Side-chain swaps in an antibody Fv against glycine cleavage system H protein

Target, the glycine cleavage system H protein from Flavobacteriaceae: MLQVPKNRYYTKDHLWLQKIGIYDFYVGITDFGQKELGTIDLIELTPKKKLLKEGTSWGVVYGINNILNLMTPFDCVILERNEELQKHITYINTAPYKYWFAILSSKIETASLLTYQEYKELTQ

Starting Fv: VH: EVKLVESGGGLVKPGGSLKLSCAASGFTVSDYHISWVRQTPEKRLEWVATIDGGDGDVYSLDSVKGRFTFFRDNARNTLYLQMSSLRSEDTAMYFCSRPLFLKPKDYWGQGTLVTVSS VL: DVLMTQTPLSLPVGLGDQASISCRSSQSLQDGTGDNYLEWYLQKPGQSPKLLIYKASNRASGVPDRFSGSGSGTDFTLKISRVEAEDLGVYYCFQDKRLPRTFGGGTKLEIK

Structure prediction before any mutation:
């Protein structure tokens, strides 16, 4: 069964966002996203930038079955990248909601993101 | 079956208060974004607010901030709209809706009429 | 705020005729993946609004194929290929890209 944790927000492009401050979110890929990729071989994250416009790629995830472009779902700044990902790349396949890719800062209204139930309906 | 039923509308003088309800069935209100939309006597539609289906954060028109307060009661599966300092321009049919968010179907209530008149 | 401008305000048609309604937004409704956050609604007399078209061109569940939406960015069109009596009412475009969400002013479709 696909895991879709209740206390996160989602995008149509298979990102999860977990609110950790007023403007700050952990961001990773969903269980659906990692299953579509298969075993993940490589992750390329761009350097942090002062401002990323909505829809700008900030990375690419290479799986044995597919490639996922990581698109910013809104205007944002990447505050941090998870430097541990390359060391433990298979952890993303086994625990996608534990292993965040980045911390994003944005004034996004969460009403513009998918709820867990809306994301379940999109991917089921 | 998904259903939304608004109630609590009525006639009130300017400066008065009303509390509207949006009773939901067939789904859990805390699992979806729910919006209030109003329709003026001139038949213009105006989005008023959306209550976030996660934390319950509220996003609303600037013109109603400070006058309208939005609540979600998960135990009753009901949204409330407390209106105060009502003005004649708040006269409208008030709907709640579960808006389409990448799905091909929306849900609306039948509305409740608010009339603000001297 | 995103201003939504509909034309015409009133559209008299004969049964079986084609109808075309225009909606223009003051800002692009297109996201970085190419999706357009533009919806069309129909409100029949005495009823609540009902979704016809989402993402500019996709028909909602149960909507006949005589309804079609097109356009991108800031210019959008709703077409009805063969108007039937049940199509009468007021049509609204709606943008769901920016807060506050905004509707067009409406187009009343009526029989000549």
């Amino acid at each position: 069964m696909l895991q879709v944790p209740k206390n996160r927000y989602y995008t149509k492009d298979h990102l999860w966002l977990q609110k950790i401050g007023i403007y700050d979110f952990y961001v990773g890929i969903t269980d659906f996203g990692q299953k579509e990729l298969g075993t993940i071989d490589l992750i390329e994250l761009t350097p942090k930038k002062k401002l990323l416009k909505e829809g700008t790629s900030w990375g690419v995830v290479y799986g044995i079955n597919n490639i996922l472009n990581l698109m910013t779902p809104f205007d944002c700044v990447i505050l941090e990248r998870n430097e541990e990902l390359q060391k433990h790349i298979t952890y993303i396949n086994t625990a996608p909601y534990k292993y965040w890719f980045a911390i994003l800062s944005s004034k996004i209204e969460t009403a513009s993101l998918l709820t867990y139930q809306e994301y379940k309906e999109l991917t089921q | 079956e998904v259903k939304l039923v608004e109630s609590g509308g009525g006639l009130v003088k300017p400066g008065g208060s009303l509390k509207l309800s949006c009773a939901a069935s067939g789904f859990t209100v805390s699992d979806y974004h729910i919006s209030w939309v109003r329709q003026t006597p001139e038949k213009r539609l105006e989005w008023v607010a959306t209550i976030d289906g996660g934390d319950g954060d509220v996003y609303s028109l600037d013109s109603v901030k400070g006058r309208f307060t939005f609540f979600r009661d998960n135990a009753r599966n009901t949204l409330y709209l407390q209106m105060s300092s009502l003005r004649s321009e708040d006269t409208a049919m008030y709907f709640c809706s579960r808006p389409l968010f990448l799905k091909p179907k929306d849900y609306w209530g039948q509305g409740t009429l608010v009339t603000v008149s001297s | 705020d995103v201003l939504m401008t509909q034309t015409p305000l009133s559209l008299p048609v004969g049964l079986g005729d084609q109808a075309s309604i225009s909606c223009r937004s003051s800002q692009s409704l297109q996201d970085g993946t190419g999706d357009n956050y533009l919806e069309w609604y129909l409100q029949k007399p005495g009823q609540s609004p009902k979704l016809l078209i989402y993402k500019a061109s996709n028909r909602a569940s149960g909507v006949p194929d005589r309804f079609s939406g097109s356009g991108s960015g800031t210019d959008f069109t709703l077409k009805i290929s063969r108007v039937e009596a049940e199509d009468l009412g007021v049509y609204y475009c709606f943008q769901d890209k920016r807060l506050p969400r905004t509707f067009g002013g409406g187009t009343k479709l009526e029989i000549k």

Binder residues carry the prefix VH or VL and are numbered sequentially along each chain, not by an antibody scheme. At the start, the VH loops lie along the target from E109 to E121 and also reach target Y9 and K19. The VL loops meet target K12, E54 and E109. Every structure and binding outcome here is computed, and none is measured.

1. Does VH F101I, in CDR-H3, give a stronger binder, a weaker binder, or no change? Prediction: A weaker binder. The phenylalanine rests against target S112, L113 and L114, whereas the isoleucine variant cannot be placed reliably on the target. Isoleucine is also hydrophobic, but its shorter, branched side chain may cover this stretch less well than a flat ring. The starting Fv remains the working design.

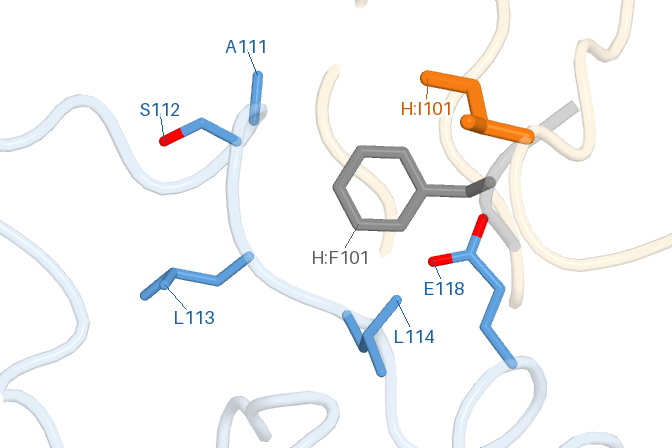
VH F101I near target S112, L113 and L114, with the old side chain in gray, the new one in orange and target residues in blue. Only one of the repeated predictions is pictured each time, with dashes for its possible hydrogen bonds; the text counts only contacts that most of the models share.

2. What is your verdict on VH Y59M with VL L99R: a help, a hindrance, or neither? Prediction: A large hindrance. VH Y59, in CDR-H2, lies against target E109 and A111 and hydrogen-bonds to the backbone and side chain of target T110. VL L99, in CDR-L3, also touches target E109. The variant has no dependable bound structure. Methionine lacks the tyrosine's ring and hydroxyl, and arginine puts a charge where a hydrophobic residue sat, so either swap could be responsible. Neither is kept.

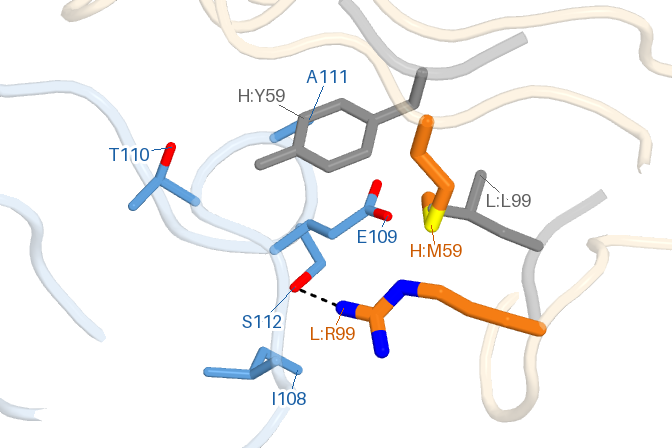
VH Y59M and VL L99R beside target E109, T110 and A111.

3. Is VH Y32T with VL L99Y likely to make the binder stickier toward the target? Prediction: No, likely far less sticky. VH Y32, in CDR-H1, spreads over target Q117, E118 and E121 and hydrogen-bonds to the last of these, while VL L99 meets target E109. How the variant would sit is uncertain. Threonine is probably too short to match the tyrosine's reach, but the VL swap may contribute too. Both are dropped.

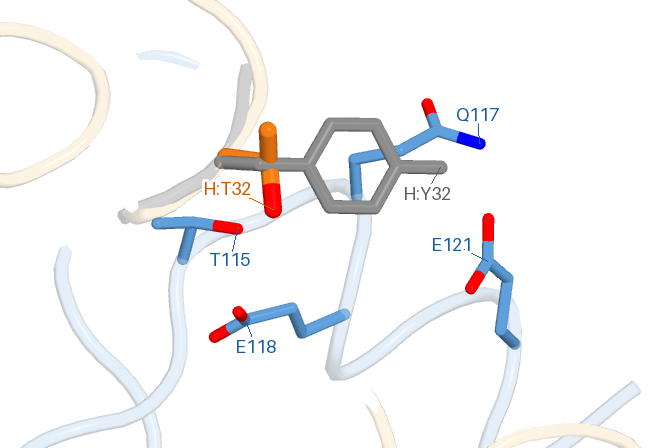
VH Y32T, laid onto the earlier design's pose, with target Q117, E118 and E121.

4. Does binding rise after VH D31Y, in CDR-H1? Prediction: No, it falls sharply. The aspartate hydrogen-bonds to target Y116, nestles against target Y116 and Q117, and bonds through its backbone to target T115. No trustworthy complex emerges with tyrosine. A plausible reading is that this spot suits a compact hydrogen-bond acceptor and has little room for a ring. The aspartate stays.

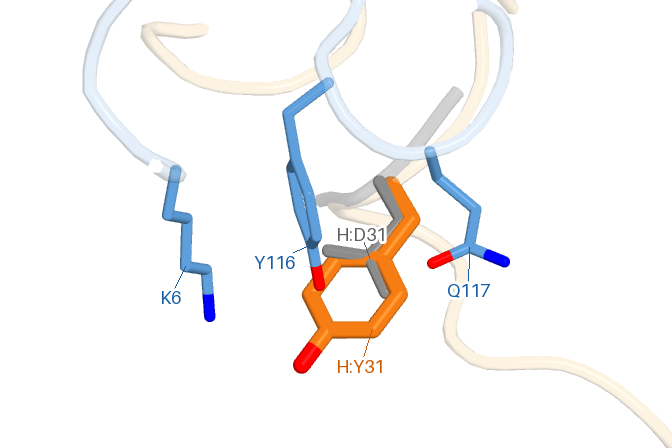
VH D31Y, laid onto the earlier design's pose, with target K6, Y116 and Q117.

5. Which label fits VL D35N, in CDR-L1: beneficial, detrimental, or neutral? Prediction: Strongly detrimental. VL D35 forms a salt bridge with target K12, and the asparagine variant has no clear placement from which to read contacts. Asparagine keeps nearly the same shape but is neutral, which suggests that the negative charge matters, even with VL D31 pairing with the same lysine. The working design is unchanged.

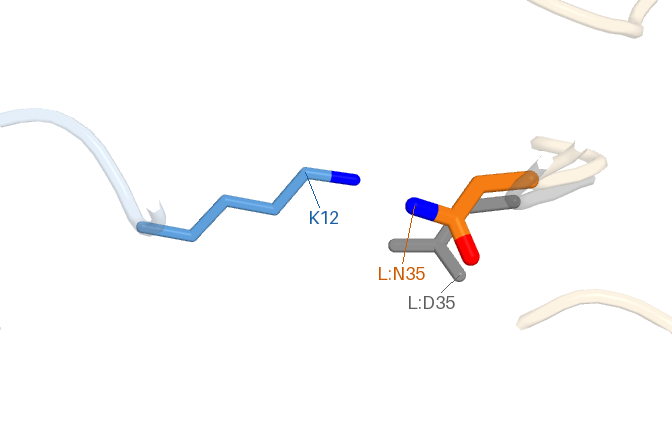
VL D35N, laid onto the earlier design's pose, with target K12.

6. Is this binder improved by VL L99F? Prediction: It appears so, and greatly. Leucine touches target E109; phenylalanine keeps that contact and extends to target A111. Elsewhere, VH D52 settles against target T110 and VH D55 gains a salt bridge with target K19. The broader nonpolar ring probably fills the space beside the alanine better. Arginine and tyrosine at this position each came with a VH swap, so their own effects are unknown. VL F99 enters the working design.

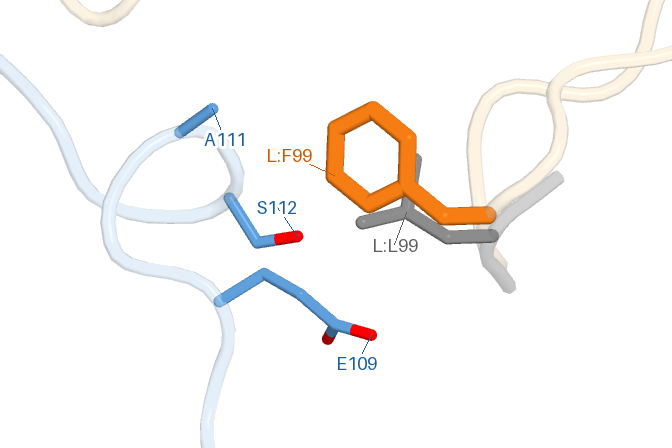
VL L99F with target E109, A111 and S112.

7. Into which bin does VH G54N, in CDR-H2, go: stronger binder, weaker binder, or no change? Prediction: Stronger binder. Glycine only grazes target Y9 and T115, whereas asparagine leans on target Y9 and hydrogen-bonds to the backbone of target R8. The VH H33 backbone also gains a bond to target E118. In exchange, the VH D55 backbone loses its bond to target Y9, and VH D57 its salt bridge with target K19. Adding a polar side chain where there was none seems to outweigh those losses. The swap is carried forward.

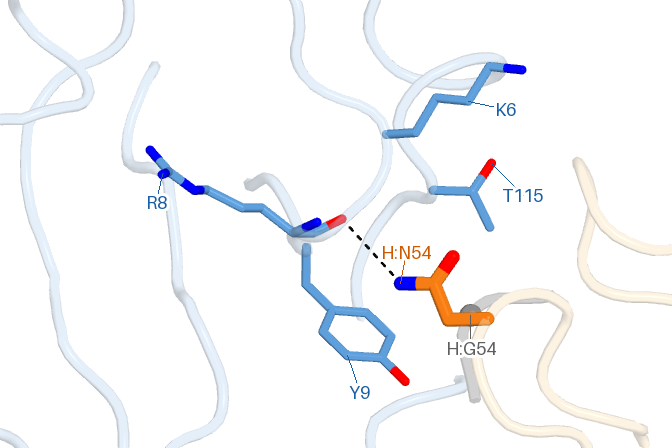
VH G54N with target R8, Y9 and T115.

8. Would you call VL Y37W, in CDR-L1, a help, a hindrance, or neither? Prediction: A hindrance. The tyrosine, initially hydrogen-bonded to target K12, only brushes it in the working design. Tryptophan presses against that lysine, but the bond from the VH H33 backbone to target E118 disappears. The larger ring may shift how the Fv sits, though the local contacts do not explain the decline. The tyrosine is retained.

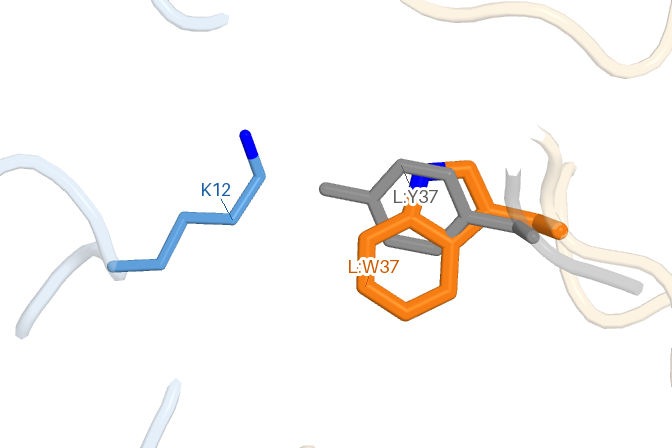
VL Y37W with target K12.

9. Are VH D52S and VH L100F together likely to make the binder stickier? Prediction: Yes, likely stickier. In CDR-H2, VH D52 hydrogen-bonds to target Y9, T110 and the A111 backbone. Serine keeps only the bond to target T110 and fits against that residue and target A111, while the backbones of VH G53 and D55 take up bonds to target Y9. In CDR-H3, VH L100 hardly reaches target E121, whereas phenylalanine lies against target L114 and E118. VH T50 also meets target A111, although the links from VH H33 to target E118 and from VH D55 to target K19 are lost. A closer-fitting loop, the added ring, or both could explain the gain. The two swaps join the working design.

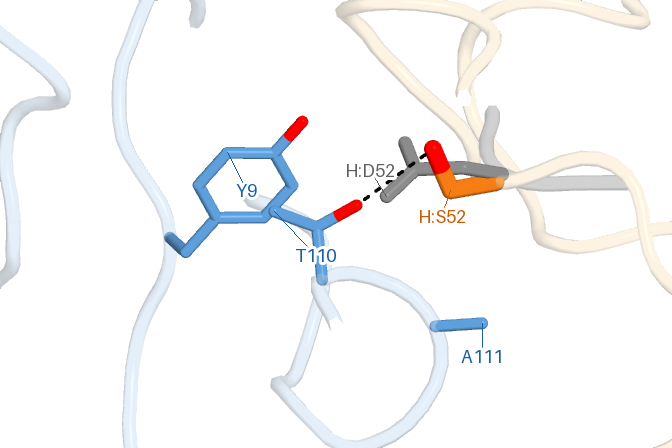
VH D52S with target Y9, T110 and A111.

10. Does binding rise after VH Y32F with VL Y37W? Prediction: No, it falls steeply. Phenylalanine still covers target Q117 and E118 but loses the tyrosine's contact and hydrogen bond with target E121. Tryptophan finds no lasting contact where VL Y37 skims target K12. Target L114 also trades its contact with VH L102 for one with VH F101. The missing hydroxyl is a reasonable suspect, but the VL swap was unfavorable alone in trial 8, so both may contribute. Neither is adopted.

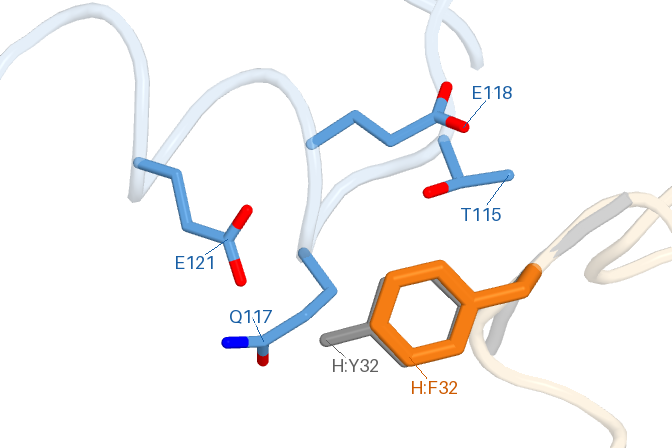
VH Y32F with target Q117, E118 and E121.

11. Is the pair VH H33A and VH L102R beneficial, detrimental, or neutral? Prediction: Highly detrimental. VH H33, in CDR-H1, sits against target A111 and T115 and hydrogen-bonds to the backbone of target L113; alanine makes only glancing contact with target A111 and E118. VH L102, in CDR-H3, touches target K12, L114 and L122, of which arginine keeps only the last. Alanine probably leaves a gap, and arginine seems ill suited to leucines beside a positive lysine, but their shares cannot be separated. Both swaps are discarded.

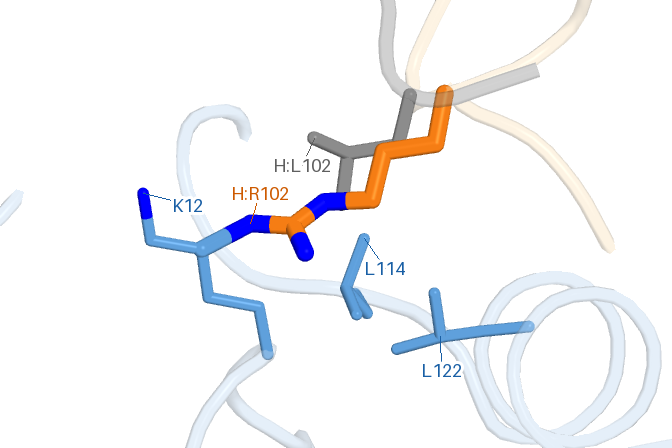
VH L102R with target K12, L114 and L122.

12. Is this binder improved by VH Y32F alone? Prediction: It appears not; binding worsens. The ring again stays on target Q117 and E118 and loses its hold on target E121. Elsewhere, VH F101 gains contact with target L114 and E118, VH L102 leaves target L114, and VL R98 loses a salt bridge with target E54. Only a hydroxyl is removed, which points to the value of its hydrogen bond to the glutamate. The drop is smaller than in trial 10, suggesting that VL Y37W adds harm there. VH Y32 stays.

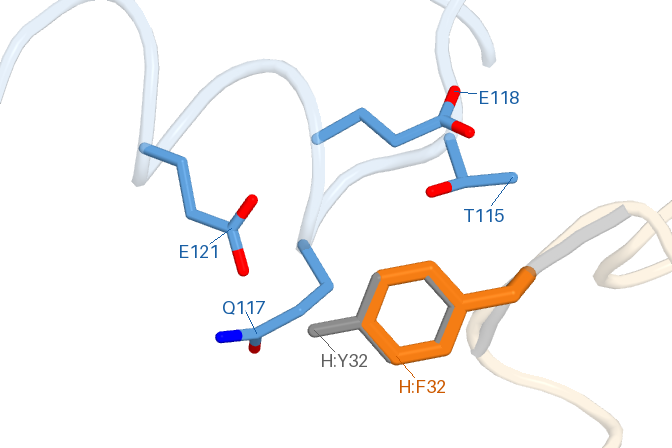
VH Y32F with target T115, Q117, E118 and E121.

13. Where does VL R101S, in CDR-L3, belong: stronger binder, weaker binder, or no change? Prediction: A much weaker binder. The arginine only fringes target A111 and S112, and serine has no persistent target contact. So faint a contact does not explain so large an effect. The arginine might support neighboring loops, but that is conjecture. The working design keeps it.

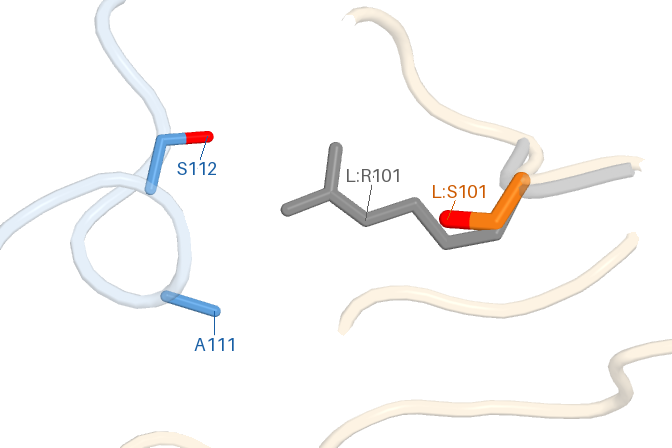
VL R101S with target A111 and S112.

14. What is your verdict on VL G32R, in CDR-L1: a help, a hindrance, or neither? Prediction: A hindrance. Glycine scarcely meets target E54, while arginine forms a salt bridge with target D13 and rests on target M71. In CDR-H3, VH F101 gains contact with target L114 and E118, but VH L102 slips off target L114 and VH K103 no longer lies against target E121. Those losses, or strain from replacing a flexible glycine, may outweigh the new salt bridge. The swap is not kept.

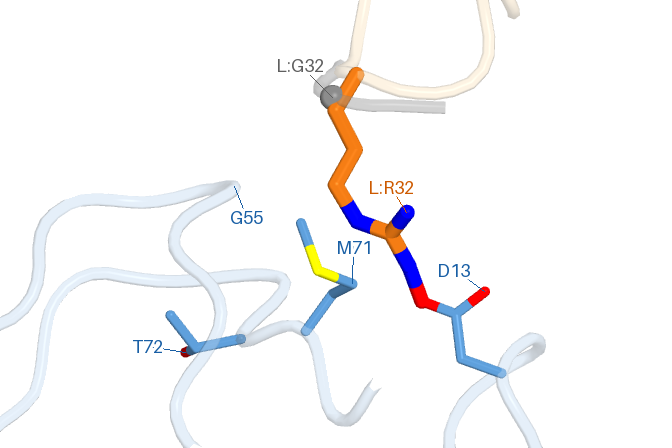
VL G32R with target D13 and M71.

The best design overall comes from trial 9. It carries VL L99F with VH D52S, G54N and L100F, and is predicted to bind far better than the start.

Final Fv: VH: EVKLVESGGGLVKPGGSLKLSCAASGFTVSDYHISWVRQTPEKRLEWVATISGNDGDVYSLDSVKGRFTFFRDNARNTLYLQMSSLRSEDTAMYFCSRPFFLKPKDYWGQGTLVTVSS VL: DVLMTQTPLSLPVGLGDQASISCRSSQSLQDGTGDNYLEWYLQKPGQSPKLLIYKASNRASGVPDRFSGSGSGTDFTLKISRVEAEDLGVYYCFQDKRFPRTFGGGTKLEIK

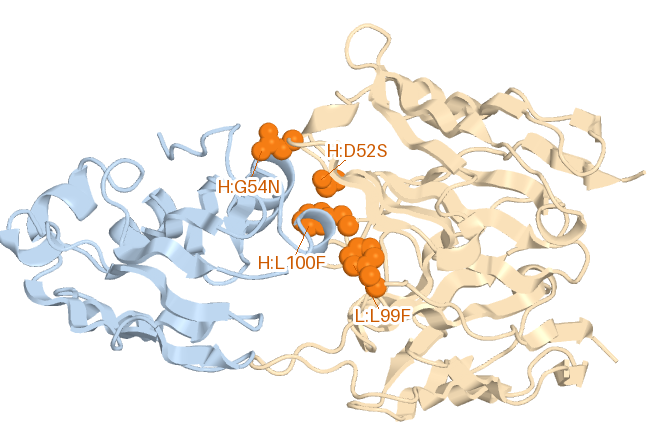
The final complex, with the target in pale blue, the binder in pale orange and side chains that differ from the start as orange spheres.

What does this target want from a binder? Along target E109 to L122, the predictions favor rings and nonpolar surface supported by hydrogen bonds. VL F99 and VH Y59 cover target E109 and A111, VH H33 bonds to the target L113 backbone, and VH F100 and L102 meet target L114. VH position 32 does best with a hydroxyl-bearing ring for target E121, and VH position 31 with a compact aspartate for target Y116. Near target Y9 and T110, small polar residues such as VH N54 and S52 are favored, while target K12 calls for a negative charge at VL position 35. The evidence for VH H33, S52, Y59, F100 and L102 comes only from paired swaps.

The predictions argue against neutralizing VL D35, stripping the hydroxyl from VH Y32, or putting bulkier residues in place of VH D31, VL G32 or VL Y37. They also favor keeping VH F101 and VL R101, although neither has a firm target contact in the final model: a residue can matter with little contact, and a new contact need not improve predicted binding.